# Fitting a minibinder to a PqqD family protein

How does a small protein hold on to a surface with several kinds of chemistry? This site on a PqqD family protein from unclassified Acidobacteriota combines strands that offer backbone hydrogen bonds and greasy side chains, a largely nonpolar patch among helices, and an acidic loop. An 83-residue minibinder has to accommodate them together.

Our target: MTLGNNTIWMISPDVRSTYTEDGAVLLDIKKGVCYGLNPTAARVWGTIEGNSQGLTLESIVNAMERHFPVPRQQLAGDTAECLQKLLHMGLIQLNGHSRSSDAPPGGS

Our starting binder: MESNFIKFRGGEFYFYVRIRLLKNGELEIKLKLIDEDGDKLEAIIREDAKNAKTEEEIFKIIDAILKEVAKEINEFKRRVRKR

Computed backbone of the complex, before any changes:
């Protein structure tokens, strides 16, 4: 699965979360399954949750850069991998906008 | 039974959380947490859900229970670090 730079990542509405001092706990209400996040994954989650309309990968990586002194390319790869895991488990979802390709013609 | 752990970098903990709606109308969470050294936390948290009729009302009770779960986890980690 390829991640587009325009893909908007959002928290699944079926997931409730809480934060610990160095991580997070997620509950998928429909599956009845609970997940533990380590500190780094919890920061990715918190970044998306703090922006309820969703974020692009670039925006998430920008937020992560403030906390991790690693090269941006490495951070972007690690963040994308984390997002893929969360997506595969159904904890986040894509807010694809099938109509965003309708750039307004001649709006000026 | 299965480990439900998502990590980006760093260490990991194994824990299980199970939610049940009891016949008396309480929501119950059982928490079991096992750290890398084998130290265990077990806790049971219950909240009255008898009068919760909408999905939104149930979610608020679940959120309150999850906040208590987080407190239990924080206290557990603090205690095991004191050794």
């Amino acid at each position: 699965m390829t991640l587009g730079n325009n893909t908007i990542w959002m928290i699944s509405p079926d997931v409730r979360s809480t934060y610990t001092e160095d991580g997070a706990v997620l509950l998928d209400i429909k599956k009845g399954v609970c997940y533990g996040l380590n500190p780094t994954a919890a920061r990715v989650w918190g970044t998306i949750e703090g922006n309820s309309q969703g974020l692009t990968l670039e925006s998430i990586v920008n937020a992560m850069e403030r906390h991790f002194p690693v090269p941006r390319q490495q951070l972007a790869g690690d963040t994308a991998e984390c997002l893929q895991k969360l997506l595969h488990m159904g904890l986040i979802q894509l807010n694809g906008h099938s109509r965003s390709s309708d750039a307004p013609p001649g709006g000026s | 039974m299965e480990s439900n752990f998502i990590k980006f970098r760093g260490g990991e903990f194994y824990f299980y959380v199970r939610i049940r709606l009891l016949k008396n109308g309480e929501l119950e969470i059982k928490l079991k947490l096992i750290d890398e050294d084998g130290d265990k936390l077990e806790a049971i948290i219950r909240e009255d859900a008898k009068n919760a009729k909408t999905e939104e009302e149930i979610f608020k009770i679940i959120d309150a229970i999850l906040k208590e779960v987080a407190k239990e986890i924080n206290e557990f980690k603090r205690r095991v670090r004191k050794r």

All structures here are generated by models, and all binding effects are predicted from those structures rather than measured. Each mutant is built on the best design so far, the incumbent, and compared with it. Substitutions are always in the binder.

## I6N

We begin in the binder's N-terminal loop, where I6 rests against target Y35, L37, L86 and M89 and makes backbone hydrogen bonds with G36 and N38. We try I6N.

The mutant is predicted to bind about as strongly as the incumbent, which stays. Asparagine only grazes target N38, the binder shifts, and its N4 lets go. The contacts don't explain why this costs so little.

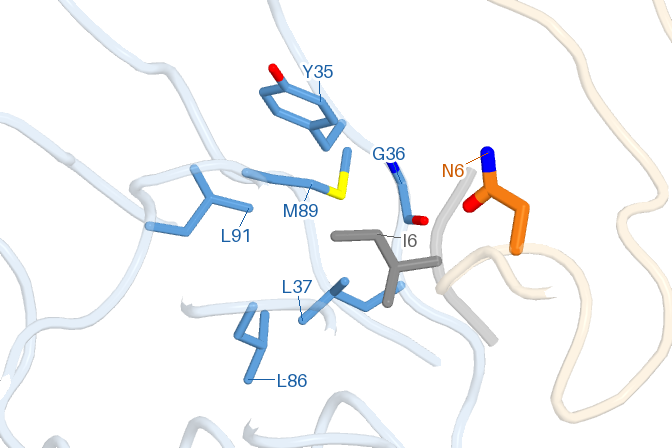
I6N beside target Y35, L37, L86 and M89, with the old side chain gray, the new one orange and target residues blue. Dashes in these pictures mark polar contacts in a single prediction; only those that persist from model to model count as bonds in the text.

## F5L, F15N and I19E

Binder F5 touches target G36. On the binder's first strand, F15 covers target V25, Y35 and G36, while I19 meets L27.

After F5L, F15N and I19E, predicted affinity is lower. None of the new residues keeps a steady contact, and the binder moves. Polar side chains probably suit this greasy face poorly, though we cannot single out one substitution.

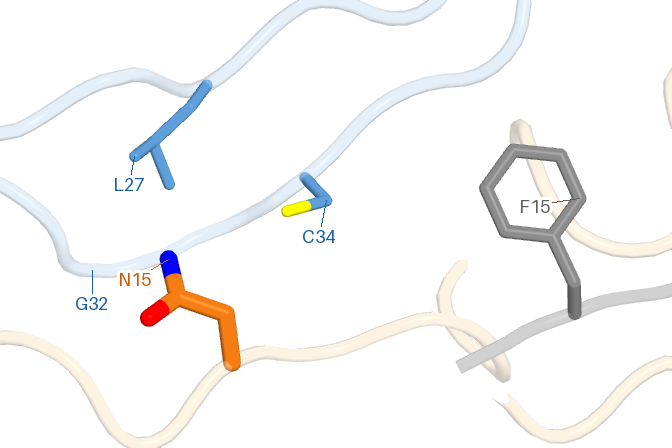
F15N near target L27, G32 and C34, with the old binder laid onto the new pose.

## F5M

Now F5M alone replaces the loop ring that touches target G36.

In the model, this mutant performs like the incumbent, so we leave it behind. Methionine reaches target G36, L37 and N38, while binder R81 loses its salt bridge to target D22. The ring seems dispensable.

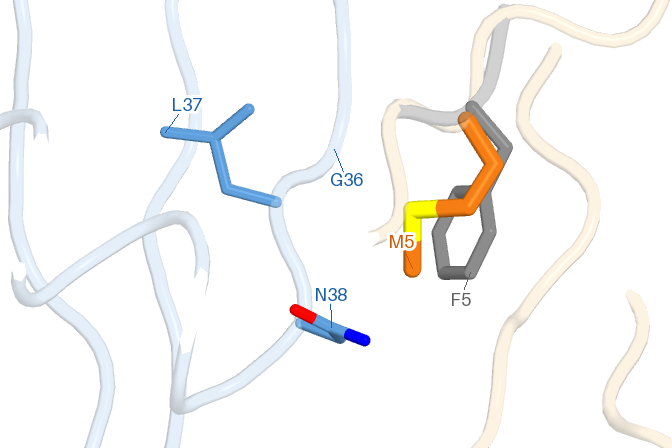
F5M with target G36, L37 and N38.

## I6V, R9Y and I73M

Here I6V shortens the loop residue lying on target Y35 and L37. R9Y replaces the arginine paired with target D78, and I73M alters a helix contact with target T20.

Together they are predicted to weaken binding. The loop resettles, with valine on target C34 and tyrosine against L37, A41, K85 and M89, while methionine adds target V25. These contacts apparently cannot repay the loss of the salt bridge and binder N4's hydrogen bonds.

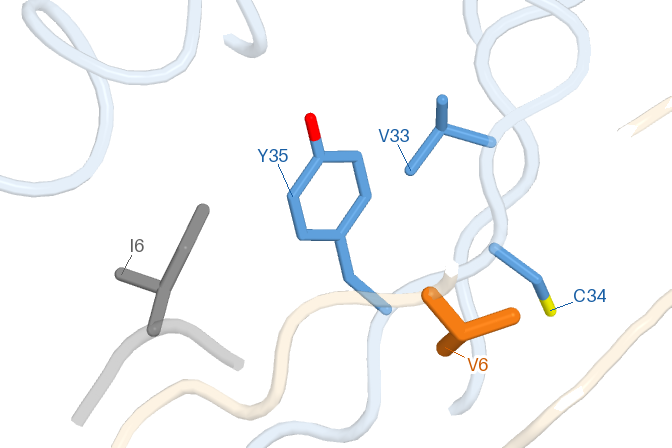
I6V near target V33, C34 and Y35, with the old binder overlaid on the new pose.

## N4D, A70L and R81L

Loop residue N4 hydrogen-bonds to target C34 and G36 and leans on Y35. On the helix, A70 skims target T18, Y19 and T20, and R81 pairs with D22.

With N4D, A70L and R81L, the binder loses a great deal of predicted affinity. No reliable pose emerges, so we have no contacts to interpret. Crowding at position 70 or the altered charges could be responsible.

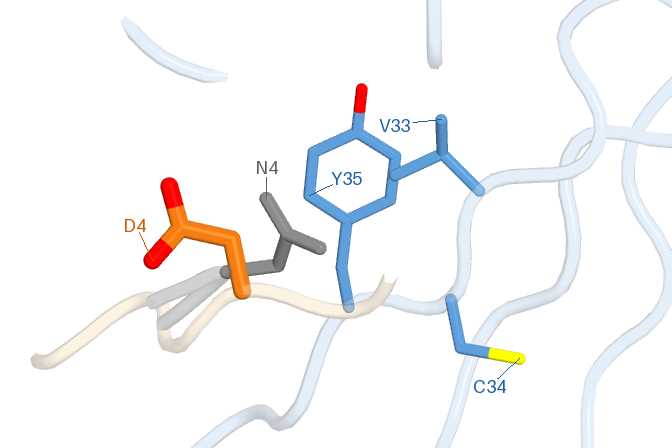
N4D with target V33, C34 and Y35.

## N4M and V17F

N4M replaces that same hydrogen-bonding asparagine, and V17F enlarges a strand residue touching target C34.

Predicted binding moves neither up nor down, and the incumbent stays. Methionine finds target V33 and phenylalanine adds V25, while binder F5 and I6 give up contacts. Gains and losses may cancel.

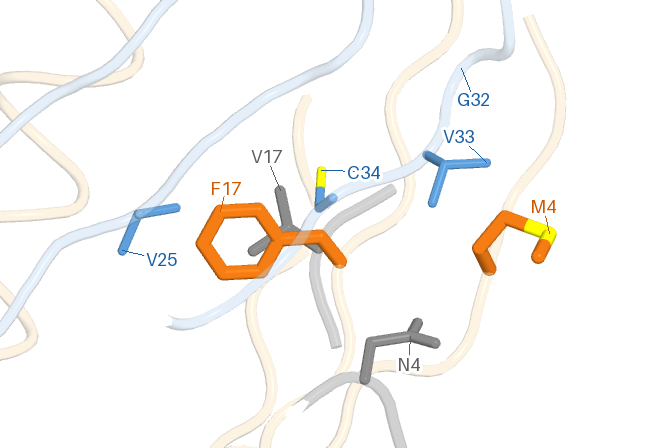
N4M and V17F near target V25, G32, V33 and C34, with the old binder superimposed.

## V17A and I19L

On the first strand, V17 touches target C34 and I19 touches L27. We make V17A and I19L.

This mutant is predicted to bind far more strongly, and it becomes the incumbent. Both side-chain contacts survive, and new backbone hydrogen bonds join A17 to target C34 and L19 to target G32. Binder F15 also reaches C34. Removing branches next to the backbone plausibly lets the strands close up, though the credit belongs to the pair.

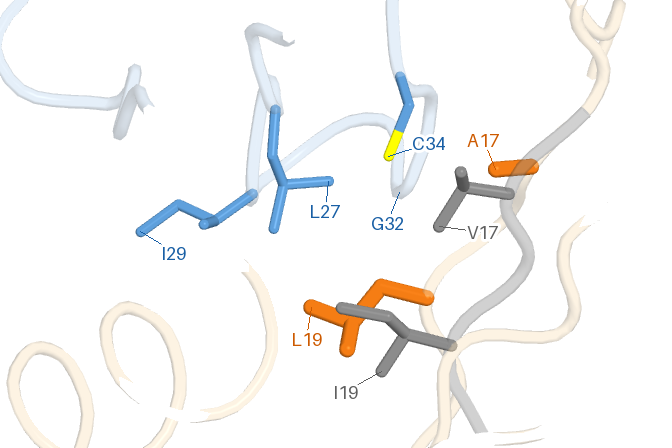
V17A and I19L with target L27, I29, G32 and C34.

## I6L and K7I

In this incumbent, I6 touches target Y35 and M89 and bonds to the G36 backbone. Its neighbour K7 has no steady partner.

After I6L and K7I, computed affinity is much lower. The binder shifts: leucine's backbone bonds to target N38, isoleucine meets A41 and C82, and binder F8 loses its bond to N38. The loop seems to have slipped out of register.

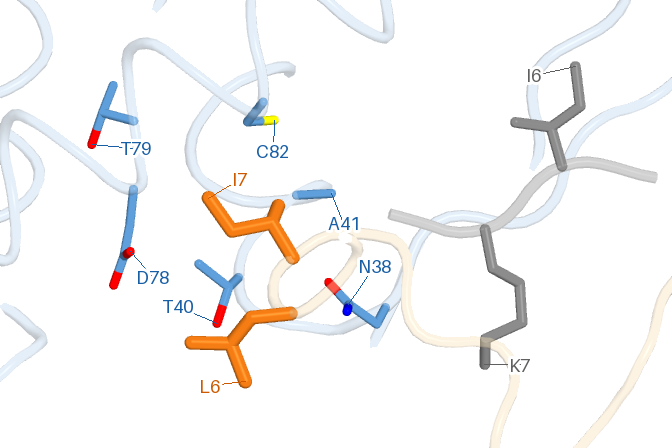
I6L and K7I near target N38, A41 and C82, with the old binder overlaid.

## K7I

Next we take K7I by itself, replacing the unpartnered lysine.

The mutant underperforms the incumbent in the prediction. Isoleucine finds no lasting contact, and binder I6 loses its backbone bond to target G36. A residue can evidently matter without touching the target, perhaps by shaping its loop.

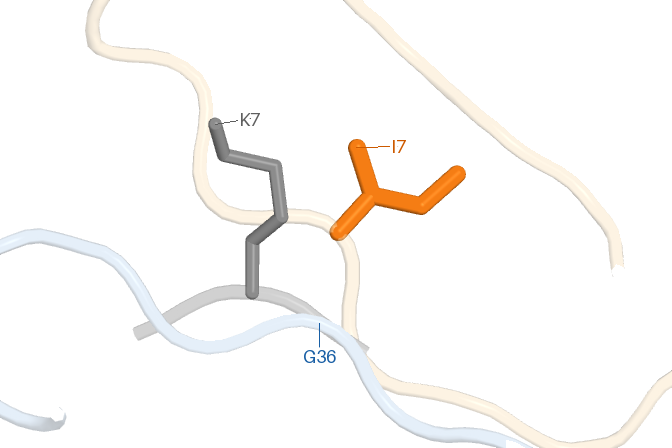
K7I near target G36.

## N74Y

On the helix, N74 sits against target T20 and E21 and hydrogen-bonds to the E21 backbone. We substitute tyrosine.

N74Y is predicted to weaken binding sharply. The ring merely brushes target E21 and D22, binder I73 leaves target T20, and binder R78 loses its salt bridge to E21. Tyrosine is probably too bulky for this close approach.

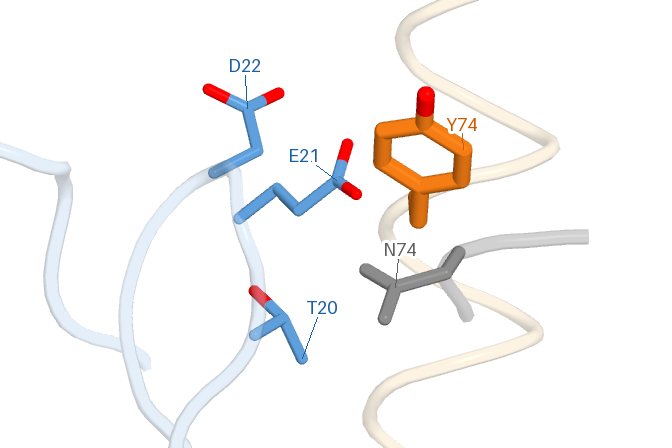
N74Y with target T20, E21 and D22.

## F5E

Loop residue F5 has no steady target contact in the incumbent. F5E puts a charge there.

The mutant gains predicted affinity and takes over as incumbent. Glutamate only grazes target G36 and M89, so the contacts explain little. It may simply suit an exposed position better than a greasy ring does.

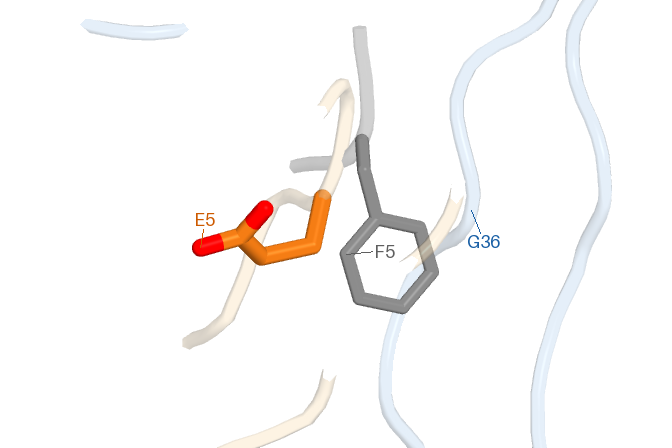
F5E near target G36, with the old binder superimposed.

## F8L and L41A

F8 nestles among the target's helices, touching residues that include T40, V44, M64 and C82, while its backbone bonds to N38 and T40. Binder L41, on the third strand, has no steady target contact.

With F8L and L41A, predicted binding drops steeply. Leucine leaves the helical patch and skims target Y35 and G36, and alanine stays off the target. L41A might loosen the binder's own fold, but we cannot separate the two.

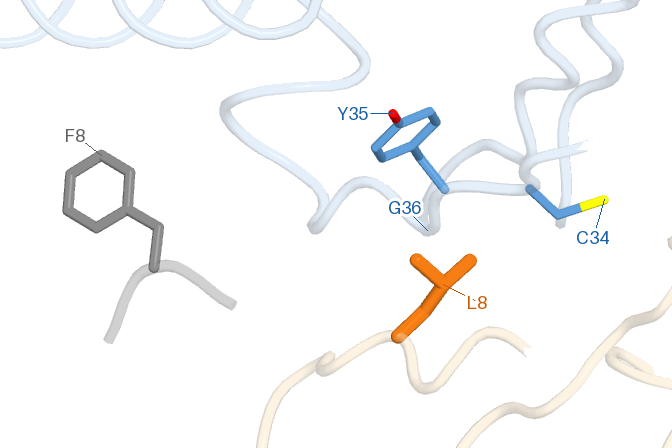
F8L near target C34, Y35 and G36, with the old binder overlaid.

## R9Q, A70G and N74D

R9Q replaces the loop's partner for target D78. On the helix, A70G trims a light contact around target T18 and T20, and N74D alters the residue bonded to the backbone of target E21.

The mutant is expected to bind less strongly than the incumbent. Glutamine loses the salt bridge, and glycine still barely reaches the target. Aspartate keeps the hydrogen bond but sets a negative charge beside E21. Repulsion, the lost pairing and a floppier helix could all contribute.

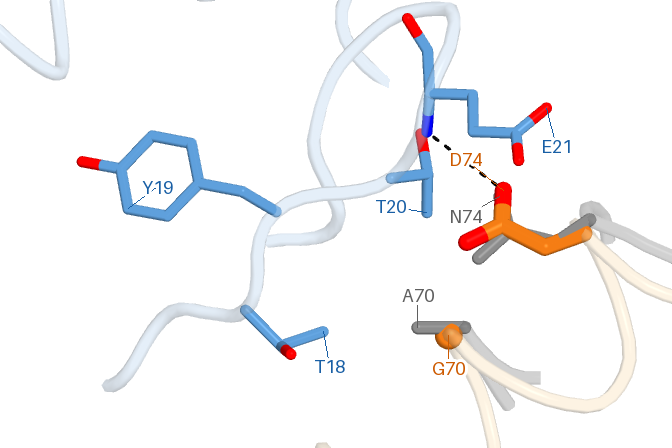
N74D and A70G with target T18, Y19, T20 and E21.

## F8R and R9G

F8R and R9G replace both the ring in the target's helical patch and the arginine paired with target D78.

Afterwards, predicted affinity is about the same, and we keep the incumbent. The new arginine has no steady contact, glycine brushes target K85, and binder L66 picks up target V25. That hardly explains the tolerance, but it suggests that neither old residue is indispensable.

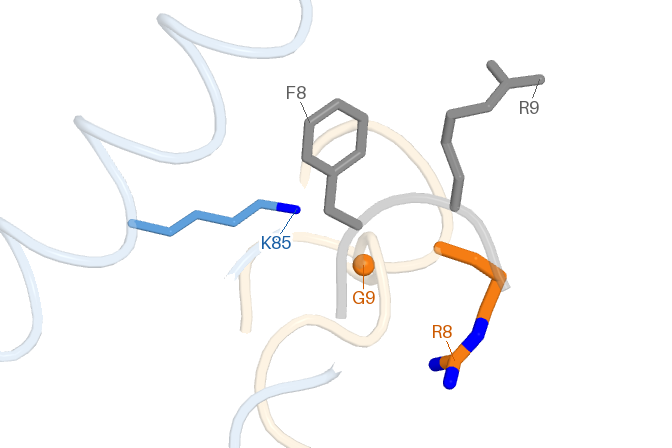
F8R and R9G near target K85, with the old binder superimposed.

## F8L, F59L and K82A

F8L shrinks the ring in the helical patch. On the binder's helix, F59L replaces a contact with target I29, and K82A removes a lysine with no steady partner.

The mutant outperforms the incumbent in the model, and all three substitutions carry forward. This time L8 stays against target T40, D78, T79 and C82, keeping both backbone bonds. L59 meets target R16, and A82 remains unengaged. We cannot apportion the gain, but leucine's fit at position 8 appears to depend on the rest of the binder.

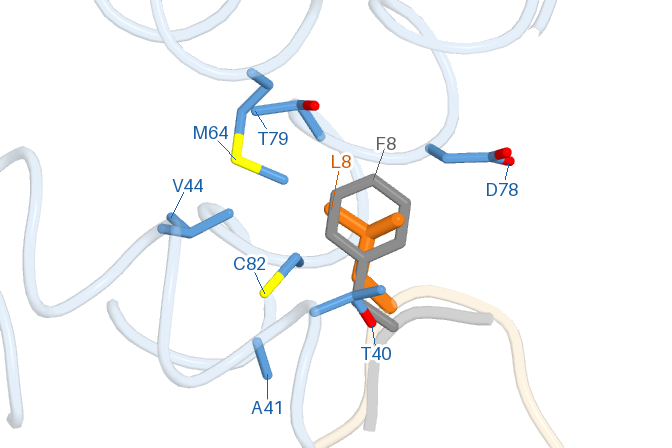
F8L with target T40, V44, M64, D78, T79 and C82.

## F13I

F13, in the loop just before the first strand, lies against target G36 and N38. We try isoleucine.

F13I is predicted to weaken binding. Isoleucine makes no steady contact and binder I6 loses target Y35, although binder L66 gains target S17. A flat ring probably covers this glycine better than a shorter, branched side chain.

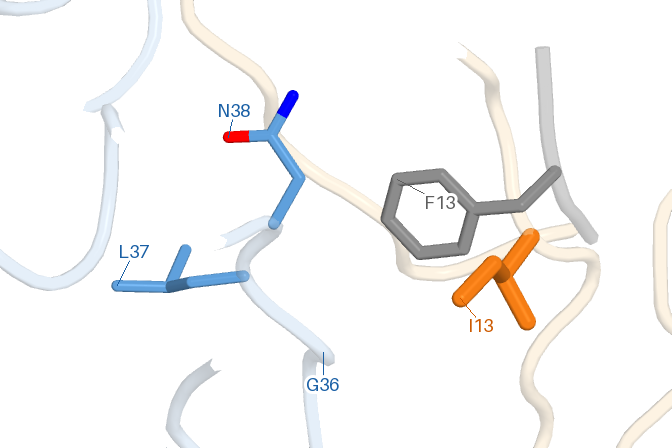
F13I with target G36, L37 and N38.

## N4M

N4 now leans on target Y35 and shares a backbone bond with G36. We make N4M alone.

The mutant loses much of its predicted affinity. Methionine finds no stable partner, the binder shifts, and its I6 detaches from target Y35, G36 and L37. Asparagine seems to hold the loop in place here. N4M was tolerated earlier, but alongside V17F and in a different background.

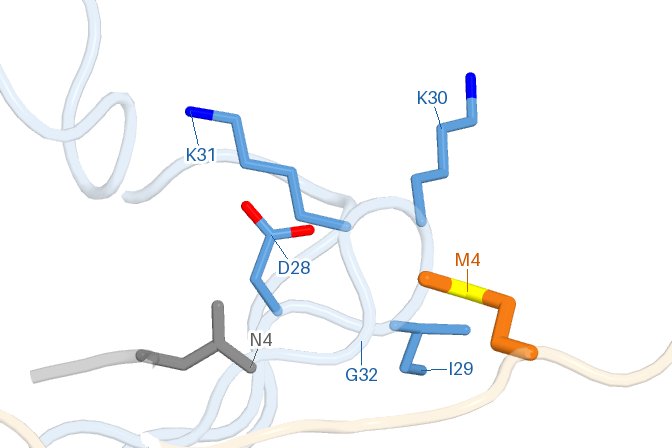
N4M near target D28, I29, K30, K31 and G32, with the old binder overlaid.

## L66K

Helix residue L66 fits against target R16, T18 and L27. L66K introduces a positive charge.

The predicted direction for binding is steeply downward. Lysine touches target R16, S17 and T18 but loses L27. It likely suffers both from giving up nonpolar contact and from sitting beside a positive arginine.

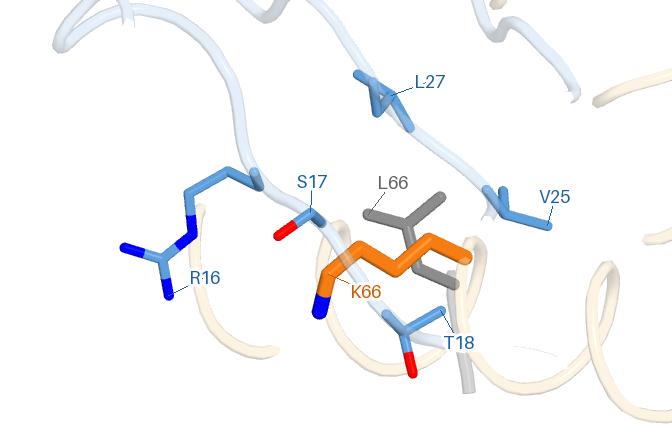
L66K with target R16, S17, T18, V25 and L27.

## What this target wants

Our best design carries F5E, F8L, V17A, I19L, F59L and K82A. It has a confidently modelled interface and is predicted to bind far better than the start.

Its sequence: MESNEIKLRGGEFYFYARLRLLKNGELEIKLKLIDEDGDKLEAIIREDAKNAKTEEEILKIIDAILKEVAKEINEFKRRVRAR

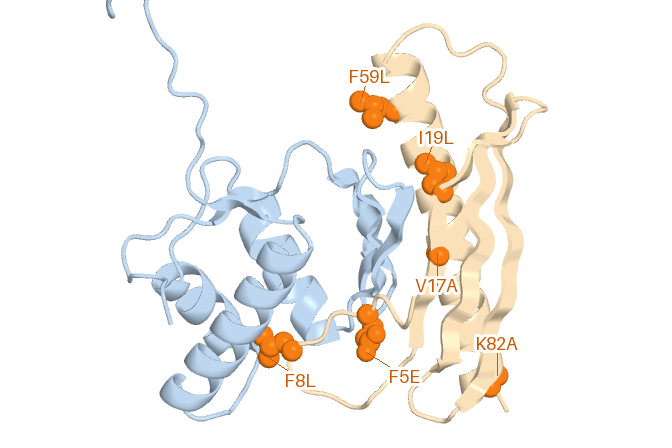
The final complex, with the target pale blue, the binder pale orange and side chains that differ from the start as orange spheres.

The predictions favor, above all, a binder strand paired closely with target G32 and C34. Small A17 and nonpolar L19 accompany that pairing, with aromatic F13 and F15 covering the surface around target G36.

In the N-terminal loop, they favor keeping N4, I6 and K7, with glutamate at position 5. The backbone follows target G36, N38 and T40, while L8 occupies the helical patch and R9 pairs with target D78. Positions 8 and 9 show some latitude.

Along the helix, they favor nonpolar L66 against target L27 and compact, neutral N74 at the backbone of target E21. Salt bridges complete the modelled interface: binder D63 with target R16, and binder K77, R78 and R81 with the acidic E21 and D22.

The models argue against bulk at position 74, positive charge at 66 and substitutions that dislodge the loop. On evidence from combined substitutions only, they also discourage polar residues at 15 and 19 and an acid facing target E21.